# Fitting an antibody to a helix-turn-helix regulator

A site that mixes nonpolar side chains, exposed backbone and charged residues poses a chemical problem: a binder must cover the nonpolar surface without stranding polar groups away from water. The target here was such a case, a helix-turn-helix transcriptional regulator from the Burkholderia cepacia complex, and the binder was an antibody Fv. All structures and binding effects described here were computed, and none were measured.

Target sequence: MRTSVQSPPAKPAPLKLYRIAEVARMLGVCRATVYNLVRDDRLTLVKIGRRASGITAASVEALVTNRSVE

Starting heavy and light variable domains: VH: EVQLVESGGGLVQPGGSLRLSCAASGFTISSAFMHWVRQAPGKGLEWVAYINSGDGITDYADSVKGRFTISADTSKNTAYLQMNSLRAEDTAVYYCARNGDGITYLLLGPLAYWGQGTLVTVSS VL: DIQMTQSPSSLSASVGDRVTITCRASQDILKLLAWYQQKPGKAPKLLIYSADKLQSGVPSRFSGSGSGTDFTLTISSLQPEDFATYYCQQYLITPWTFGQGTKVEIK

Structure prediction before any mutation:
Amino acid sequence: MRTSVQSPPAKPAPLKLYRIAEVARMLGVCRATVYNLVRDDRLTLVKIGRRASGITAASVEALVTNRSVE
Amino acid sequence: EVQLVESGGGLVQPGGSLRLSCAASGFTISSAFMHWVRQAPGKGLEWVAYINSGDGITDYADSVKGRFTISADTSKNTAYLQMNSLRAEDTAVYYCARNGDGITYLLLGPLAYWGQGTLVTVSS
Amino acid sequence: DIQMTQSPSSLSASVGDRVTITCRASQDILKLLAWYQQKPGKAPKLLIYSADKLQSGVPSRFSGSGSGTDFTLTISSLQPEDFATYYCQQYLITPWTFGQGTKVEIK
């Protein structure tokens, strides 16, 4: 049974996002590689609105510390 | 065994040029991020530049932008730092360094491997 | 650019002492902080990466902690070979920046 009951978080943490260009600079790669990492579920892209997107800091941290992003 | 050996340091007049070499062994530089870090006598560490040898992507500290060029020759497994328009404040030991080992090879990473350093002195 | 500030700039300690060095980033660097040890005339040696992970071959008396902007290196029982200068470094984004260093001296 996949639960439909979930406790609310005790304290919501701010969602930290980086722009695609920032992530490219952080990783030392081109923007196309950043998008490939998103496609491969190595980075997590979040839409902020109809025309804005960001990469979650949690996925960047997981990538740079040799952890899989779930 | 990973080894990095710098060479090319020496005494040069202000406005002059030098090229530093970092000969790598025990790994292929095309699969690594190669860095230069410098240390003025009696002072702290300053990151200078990196190259992603696979993609050719580079970046530089503001203090050296436009004067220094990092490059790599994968056939010689060697990274280079071309230093032009040298100034007295460029006097330092220059270290070649490489990112750490890991499952993710796209990362700049911490600097796990260092050479012995080569001294550059810029003086009249 | 991200400024890294170490404290203290120097300290005197005896063998067996617990030593704590702090490093503060001017902005959030996640856990992308490294600690290096450097002895005179030698290249720096990586001790800690990802804020709290011990590099292979580094004695377990070294430990790191922190996330975000505030980080600590701890030597639980100082040994004679630990008298050196220690640097923190952020590796989140270029230009990479180091703290100014902390010299650990014999009392």
């Amino acid at each position: 049974m996949r639960t439909s009951v979930q406790s609310p978080p005790a304290k919501p943490a701010p969602l930290k996002l980086y722009r695609i260009a920032e992530v490219a600079r952080m990783l030392g790669v081109c923007r196309a590689t950043v998008y490939n990492l998103v496609r491969d579920d190595r980075l997590t892209l979040v839409k902020i609105g109809r025309r804005a997107s960001g990469i979650t800091a949690a996925s960047v941290e997981a990538l740079v510390t040799n952890r899989s992003v779930e | 065994e990973v080894q990095l050996v710098e060479s090319g340091g020496g005494l040069v007049q202000p406005g002059g040029s030098l090229r530093l070499s970092c000969a790598a062994s025990g790994f292929t530089i095309s699969s690594a991020f190669m860095h230069w870090v410098r240390q003025a006598p009696g002072k702290g560490l300053e990151w200078v530049a990196y190259i992603n040898s696979g993609d050719g992507i580079t970046d530089y500290a503001d203090s050296v932008k436009g004067r220094f060029t990092i490059s790599a020759d994968t056939s010689k497994n060697t990274a280079y730092l071309q230093m032009n328009s040298l100034r007295a404040e460029d006097t330092a030991v220059y270290y070649c360094a490489r990112n750490g080992d890991g499952i993710t090879y796209l990362l700049l990473g911490p600097l796990a491997y260092w050479g012995q350093g080569t001294l550059v002195t810029v003086s009249s | 650019d991200i400024q890294m500030t170490q404290s203290p700039s120097s300290l005197s300690a005896s063998v067996g002492d617990r030593v704590t060095i702090t490093c503060r980033a001017s902005q959030d660097i996640l856990k992308l902080l490294a600690w290096y040890q450097q002895k005179p005339g030698k290249a720096p040696k990586l001790l800690i990466y990802s804020a709290d992970k011990l590099q292979s071959g580094v004695p377990s008396r070294f430990s790191g902690s922190g996330s975000g902007t505030d980080f600590t290196l701890t030597i639980s029982s100082l040994q004679p070979e630990d008298f050196a200068t220690y640097y923190c470094q952020q590796y989140l984004i270029t230009p990479w920046t180091f703290g100014q260093g902390t010299k650990v001296e014999i009392k």

Numbering runs sequentially along each chain. Antibody residues are marked heavy or light, and all others belong to the target.

At the start, heavy Phe33, Tyr50, Asn52 and Ile57 gathered around target Gly28, while heavy Leu107 and Leu108 lay against target Leu27. Light Leu92 and Ile93 covered target Met26, and light Leu30, Lys31 and Leu32 met the helix bearing target Ala57, Glu61 and Val64. Each trial made two replacements in the best design so far, called the template.

## Trial 1

Heavy F33Y with light S50T was predicted to be harmless, scoring about level with the template. Heavy Tyr33 kept the ring against Gly28 and added hydrogen bonds to the backbone of Leu27 and Gly28. Light Thr50, one methyl larger than serine, rested on Thr65, which serine had only grazed. These extra contacts brought no clear gain, and neither replacement was kept.

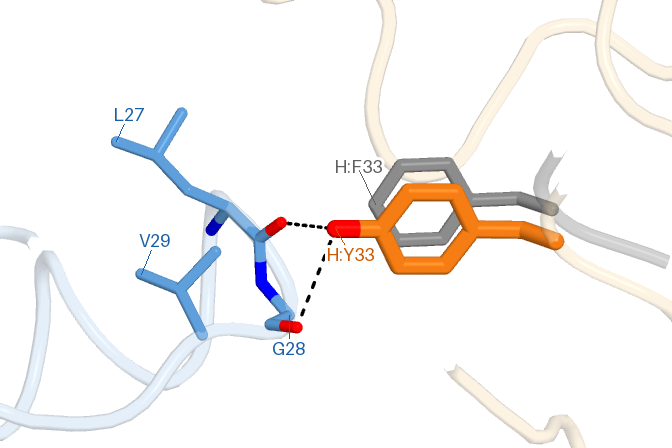
Heavy F33Y beside target Leu27, Gly28 and Val29, with the old side chain gray, the new one orange and the target blue. Here and below, any dashes link polar atoms that lie close in one sampled model; the description keeps to bonds found in a majority of the models.

## Trial 2

Heavy N52D with light L30I scored far below the template. The variant could not be placed reliably on the target. Heavy Asn52 had hydrogen-bonded to the Gly28 backbone, and aspartate lacks its amide donor. Light Leu30 had lain against Ala57 and Glu61, where isoleucine's earlier branch may have fitted poorly. Either could have been responsible.

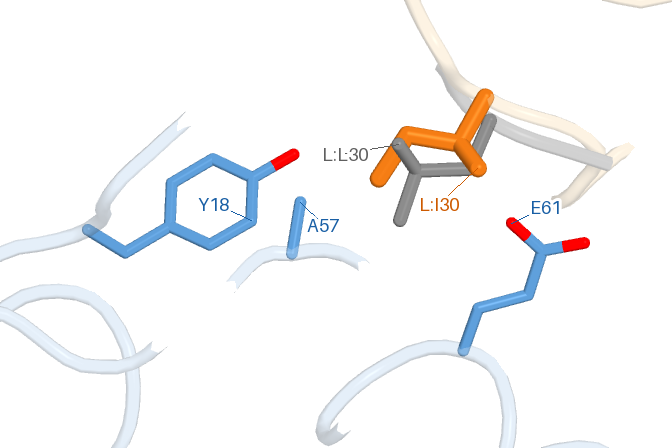
Light L30I near target Tyr18, Ala57 and Glu61, with the variant laid onto the template's pose.

## Trial 3

Combining light L30H and light T94Q was predicted to be very harmful. No trustworthy binding arrangement emerged. Histidine substituted a flat, polar ring for the leucine against Ala57 and Glu61, while glutamine lengthened a CDR-L3 residue that had only brushed Arg25. Lost nonpolar packing was a plausible but unproven cause.

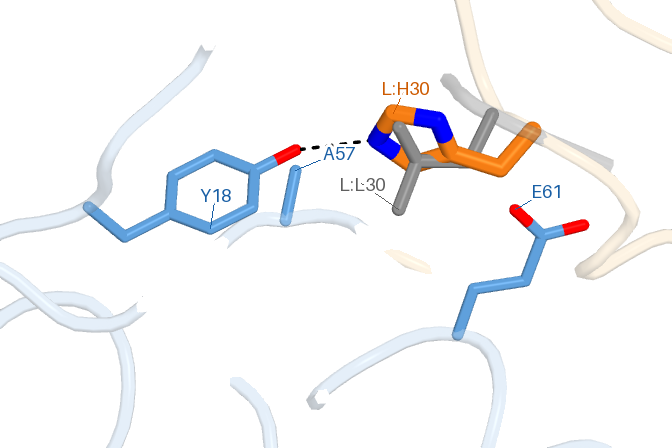
Light L30H with target Tyr18, Ala57 and Glu61.

## Trial 4

With heavy G100A and light S50T, the design was expected to be a stronger binder. Light Thr50 again made fuller contact with Thr65. Heavy position 100 had no persistent target contact as either glycine or alanine, though alanine may have restrained CDR-H3 by narrowing its backbone options. Neither replacement was tested alone, and both entered the template.

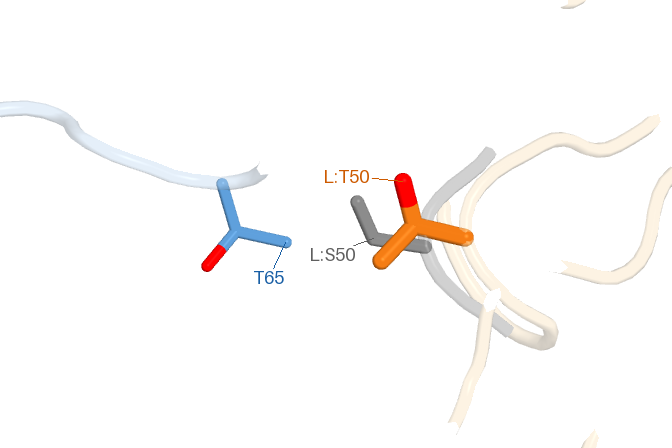
Light S50T next to target Thr65.

## Trial 5

The pairing of heavy F33V and light L32Y gave what was expected to be a much weaker binder. Heavy Val33 no longer reached Gly28 as the phenylalanine ring had. Light Leu32 had sat against Val64, but the bulkier tyrosine merely skimmed Val64 and Glu61. Heavy Asn52 also lost its hydrogen bond, heavy Leu107 left Val64 and light Leu30 left Glu61, suggesting a widely disturbed fit.

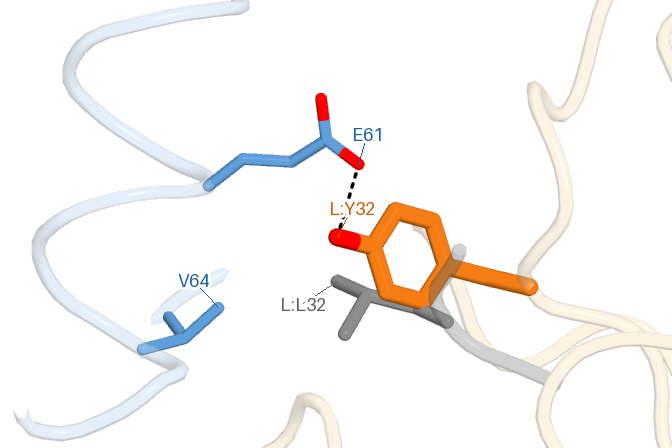
Light L32Y near target Glu61 and Val64.

## Trial 6

A variant carrying heavy N52V and heavy I57E scored far below the template. Its position on the target was uncertain. Valine could not reproduce the asparagine's side-chain hydrogen bond to Gly28. Glutamate put a charge where isoleucine had covered Gly28, Val29 and Cys30, a largely nonpolar stretch unlikely to repay the cost of stripping water from a carboxylate.

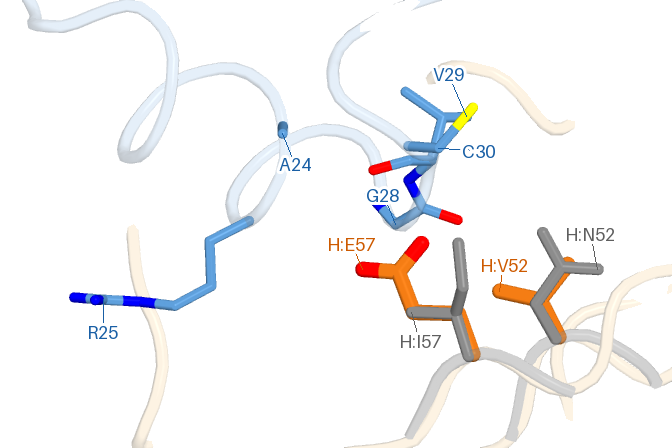
Heavy I57E and N52V near target Arg25, Gly28, Val29 and Cys30, with the variant laid onto the template's pose.

## Trial 7

Heavy D59L and light L32I together were predicted to be strongly harmful. The complex had no dependable geometry. Heavy Asp59 had made only marginal contact with Arg25, but leucine removed a potentially complementary charge. Light Ile32 preserved the size of the leucine against Val64 while moving its branch, so shape may also have mattered.

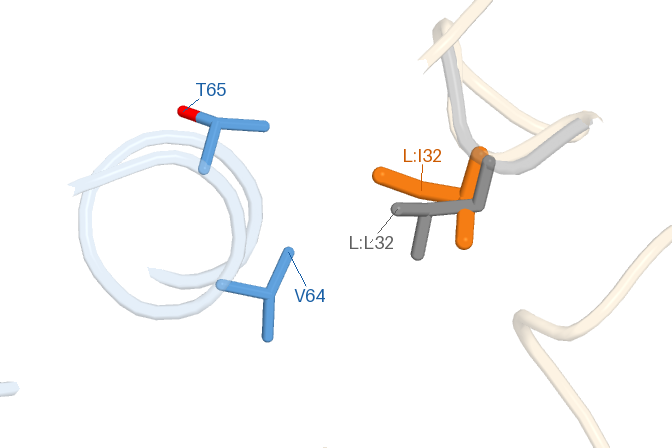
Light L32I beside target Val64 and Thr65.

## Trial 8

Introducing heavy Y50E and heavy L107V was expected to yield a far weaker binder. No convincing placement was found. Heavy Tyr50 had pressed on Gly28, and heavy Leu107 on Val64 in this template. Both replacements shortened a contacting side chain and one added charge, which may have left gaps at two separate patches.

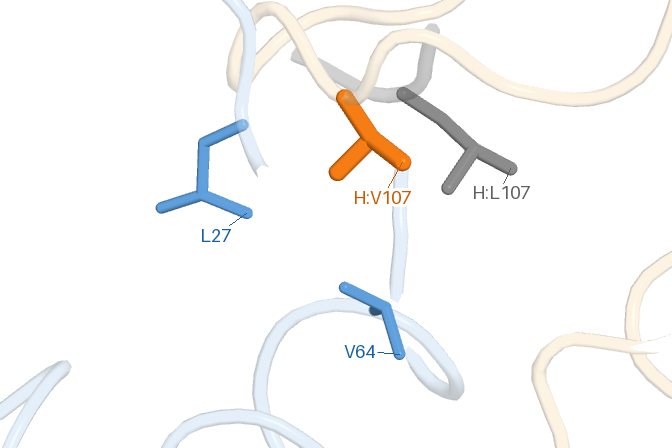
Heavy L107V near target Leu27 and Val64.

## Trial 9

Heavy N52Q with light T94S scored below the template. Glutamine retained the amide but, one methylene longer, only grazed Gly28 and lost the hydrogen bond. Light Thr94 had by now formed a backbone hydrogen bond to Arg25, which serine did not sustain. Heavy Leu106 also took over from Leu107 against Val64. Even conservative replacements appeared able to upset the local geometry.

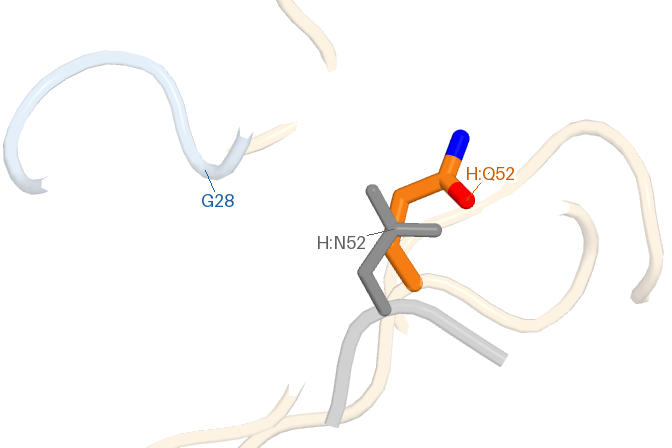
Heavy N52Q beside target Gly28.

## Trial 10

Together, heavy L106G and light L92K were predicted to be harmful. Light Lys92 kept the leucine's contact with Met26 and added packing and a hydrogen bond with Tyr18. Heavy Asp55 gained contact with Val29 and hydrogen bonds to Thr33 and the Cys30 backbone.

Heavy Leu106 had only brushed Leu27 and Val29, yet in this variant its neighbors Leu107 and Leu108 lost contact with Val64 and Gly28, respectively. Glycine may have loosened CDR-H3, or lysine may have been costly to bury.

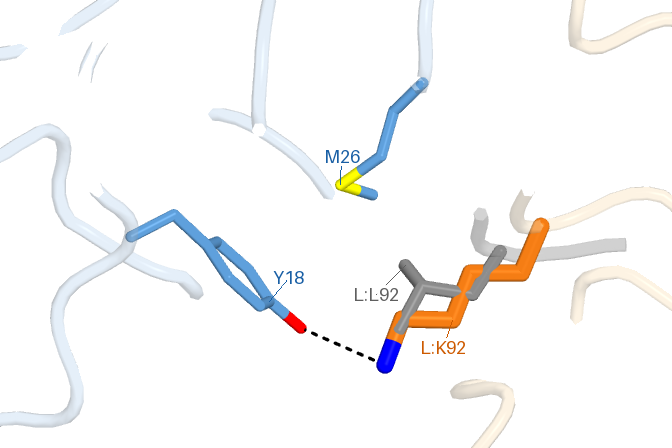
Light L92K with target Tyr18 and Met26.

## Trial 11

The design bearing heavy Y50P and light L30H scored far below the template. Its binding mode was unresolved. Proline removed the aromatic ring against Gly28 and could have distorted the strand leading into CDR-H2. Histidine again displaced light Leu30, which in this template lay against Tyr18 and Glu61.

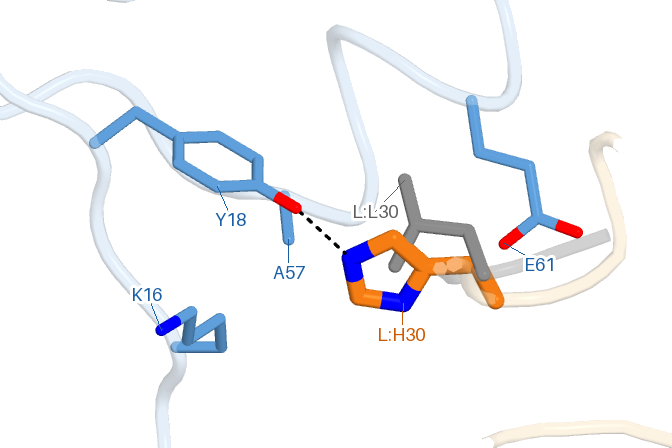
Light L30H among target Lys16, Tyr18, Ala57 and Glu61.

## Trial 12

Heavy F33Y with heavy A112L was predicted to be helpful. The tyrosine kept phenylalanine's contact with Gly28 and added hydrogen bonds to the backbone of Leu27 and Gly28. Heavy position 112 had no consistent target contact before or after. The binder shifted, heavy Leu107 gained contact with Leu27, and heavy Asn52 lost its hydrogen bond, which was thus dispensable here.

Because F33Y had been part of a neutral pair in trial 1, any benefit from it may have depended on its surroundings. Both replacements joined the template.

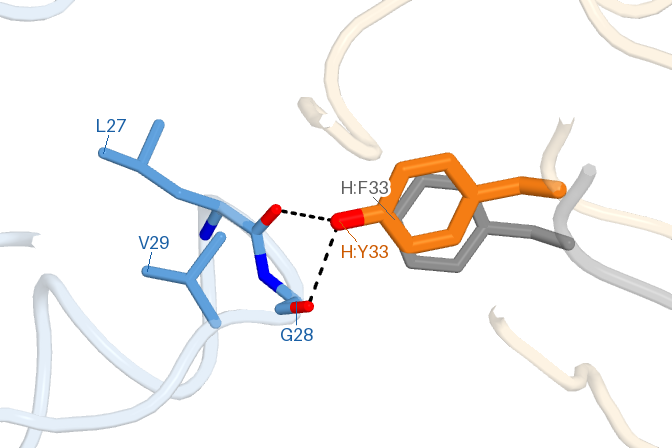
Heavy F33Y against target Leu27, Gly28 and Val29.

## Trial 13

With heavy Y50K and heavy N52P, the antibody was expected to be a much weaker binder. Lysine scarcely reached Gly28, where the ring had rested, and proline lost the asparagine's remaining faint contact. Heavy Tyr33, though unchanged, lost its packing and both hydrogen bonds, suggesting that it relied on these neighbors for positioning. New hydrogen bonds from heavy Asp55 to Thr33, and between the backbones of heavy Ile57 and Gly28, did not compensate.

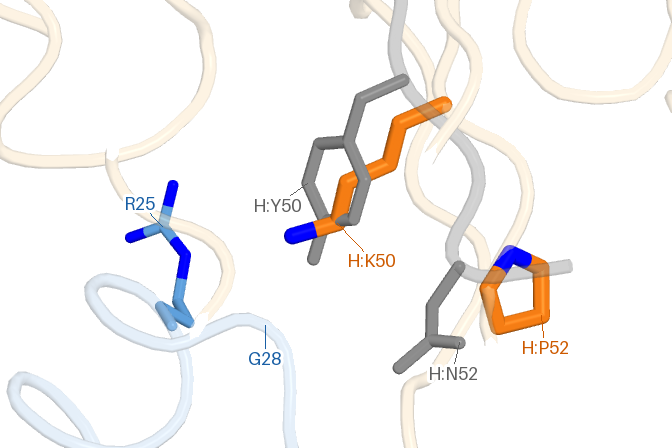
Heavy Y50K and N52P near target Arg25 and Gly28.

## Trial 14

Heavy Y50L with light L30Y was predicted to be severely harmful. The variant could not be positioned with any certainty. It gave up a ring against Gly28 and introduced one where leucine had met Tyr18 and Glu61. Both new side chains offered nonpolar surface, so hydrophobicity alone seemed insufficient without the matching shape.

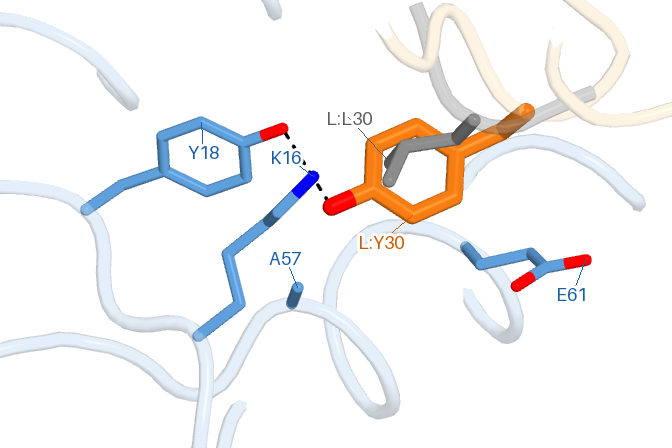
Light L30Y near target Lys16, Tyr18, Ala57 and Glu61.

## Trial 15

The variant with heavy G109N and light T94P scored above the template. Light Pro94 retained the backbone hydrogen bond to Arg25, presumably through its carbonyl, and its ring may have steadied CDR-L3. Heavy position 109 exchanged a glancing contact with Arg67 for one with Val69.

The clearer gains lay elsewhere: heavy Asp101 formed a backbone-to-backbone hydrogen bond with Glu70, heavy Tyr113 settled against Glu70, and light Lys53 hydrogen-bonded to the Thr65 backbone. The two replacements could not be credited separately, and both were kept.

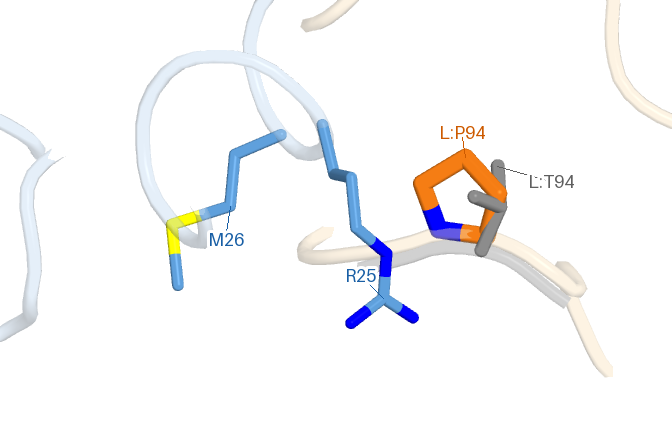
Light T94P beside target Arg25 and Met26.

## The resulting design

The best design overall came from trial 15 and carried heavy F33Y, G100A, G109N and A112L with light S50T and T94P. It was expected to be a much stronger binder than the starting antibody, and its interface was modelled with confidence.

Final sequences: VH: EVQLVESGGGLVQPGGSLRLSCAASGFTISSAYMHWVRQAPGKGLEWVAYINSGDGITDYADSVKGRFTISADTSKNTAYLQMNSLRAEDTAVYYCARNADGITYLLLNPLLYWGQGTLVTVSS VL: DIQMTQSPSSLSASVGDRVTITCRASQDILKLLAWYQQKPGKAPKLLIYTADKLQSGVPSRFSGSGSGTDFTLTISSLQPEDFATYYCQQYLIPPWTFGQGTKVEIK

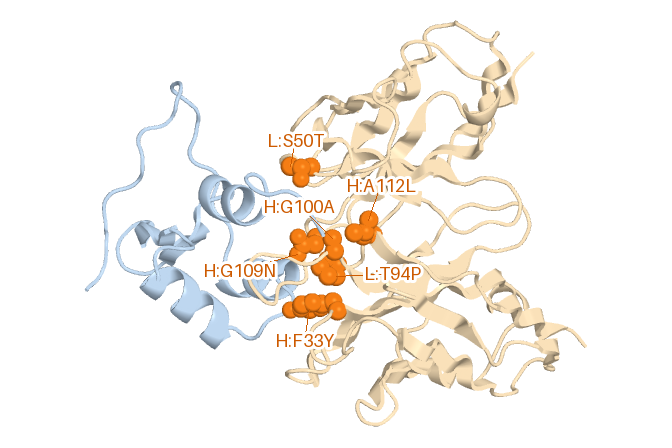
The whole final complex, with the target pale blue, the binder pale orange and side chains that differ from the start as orange spheres.

## What this target wanted from a binder

Around target Leu27 to Cys30, the predictions favored close nonpolar cover plus hydrogen bonds to exposed backbone. Heavy Tyr33 supplied both, supported by heavy Ile57 and the leucines at heavy 106 to 108, with Leu108 also reaching Val64. Target Arg25 and Met26 suited the aliphatic light Leu92 and Ile93 and a backbone hydrogen bond from light Pro94.

Along the target helix ending near Thr65, the favored design kept light Leu30 and Lys31 against Glu61 and placed light Thr50 and Lys53 on Thr65. The target's tail offered further packing: heavy Ala100, heavy Pro110 and light Tyr49 met Val69, while heavy Leu112 and Tyr113 met Glu70.

The predictions disfavored every variant that altered heavy Tyr50, heavy Asn52, light Leu30 or light Leu32, although paired replacements left individual blame uncertain. They argued against new charges or smaller side chains near Gly28, against trimming the CDR-H3 leucines, and against adding hydrogen bonds at the expense of established packing.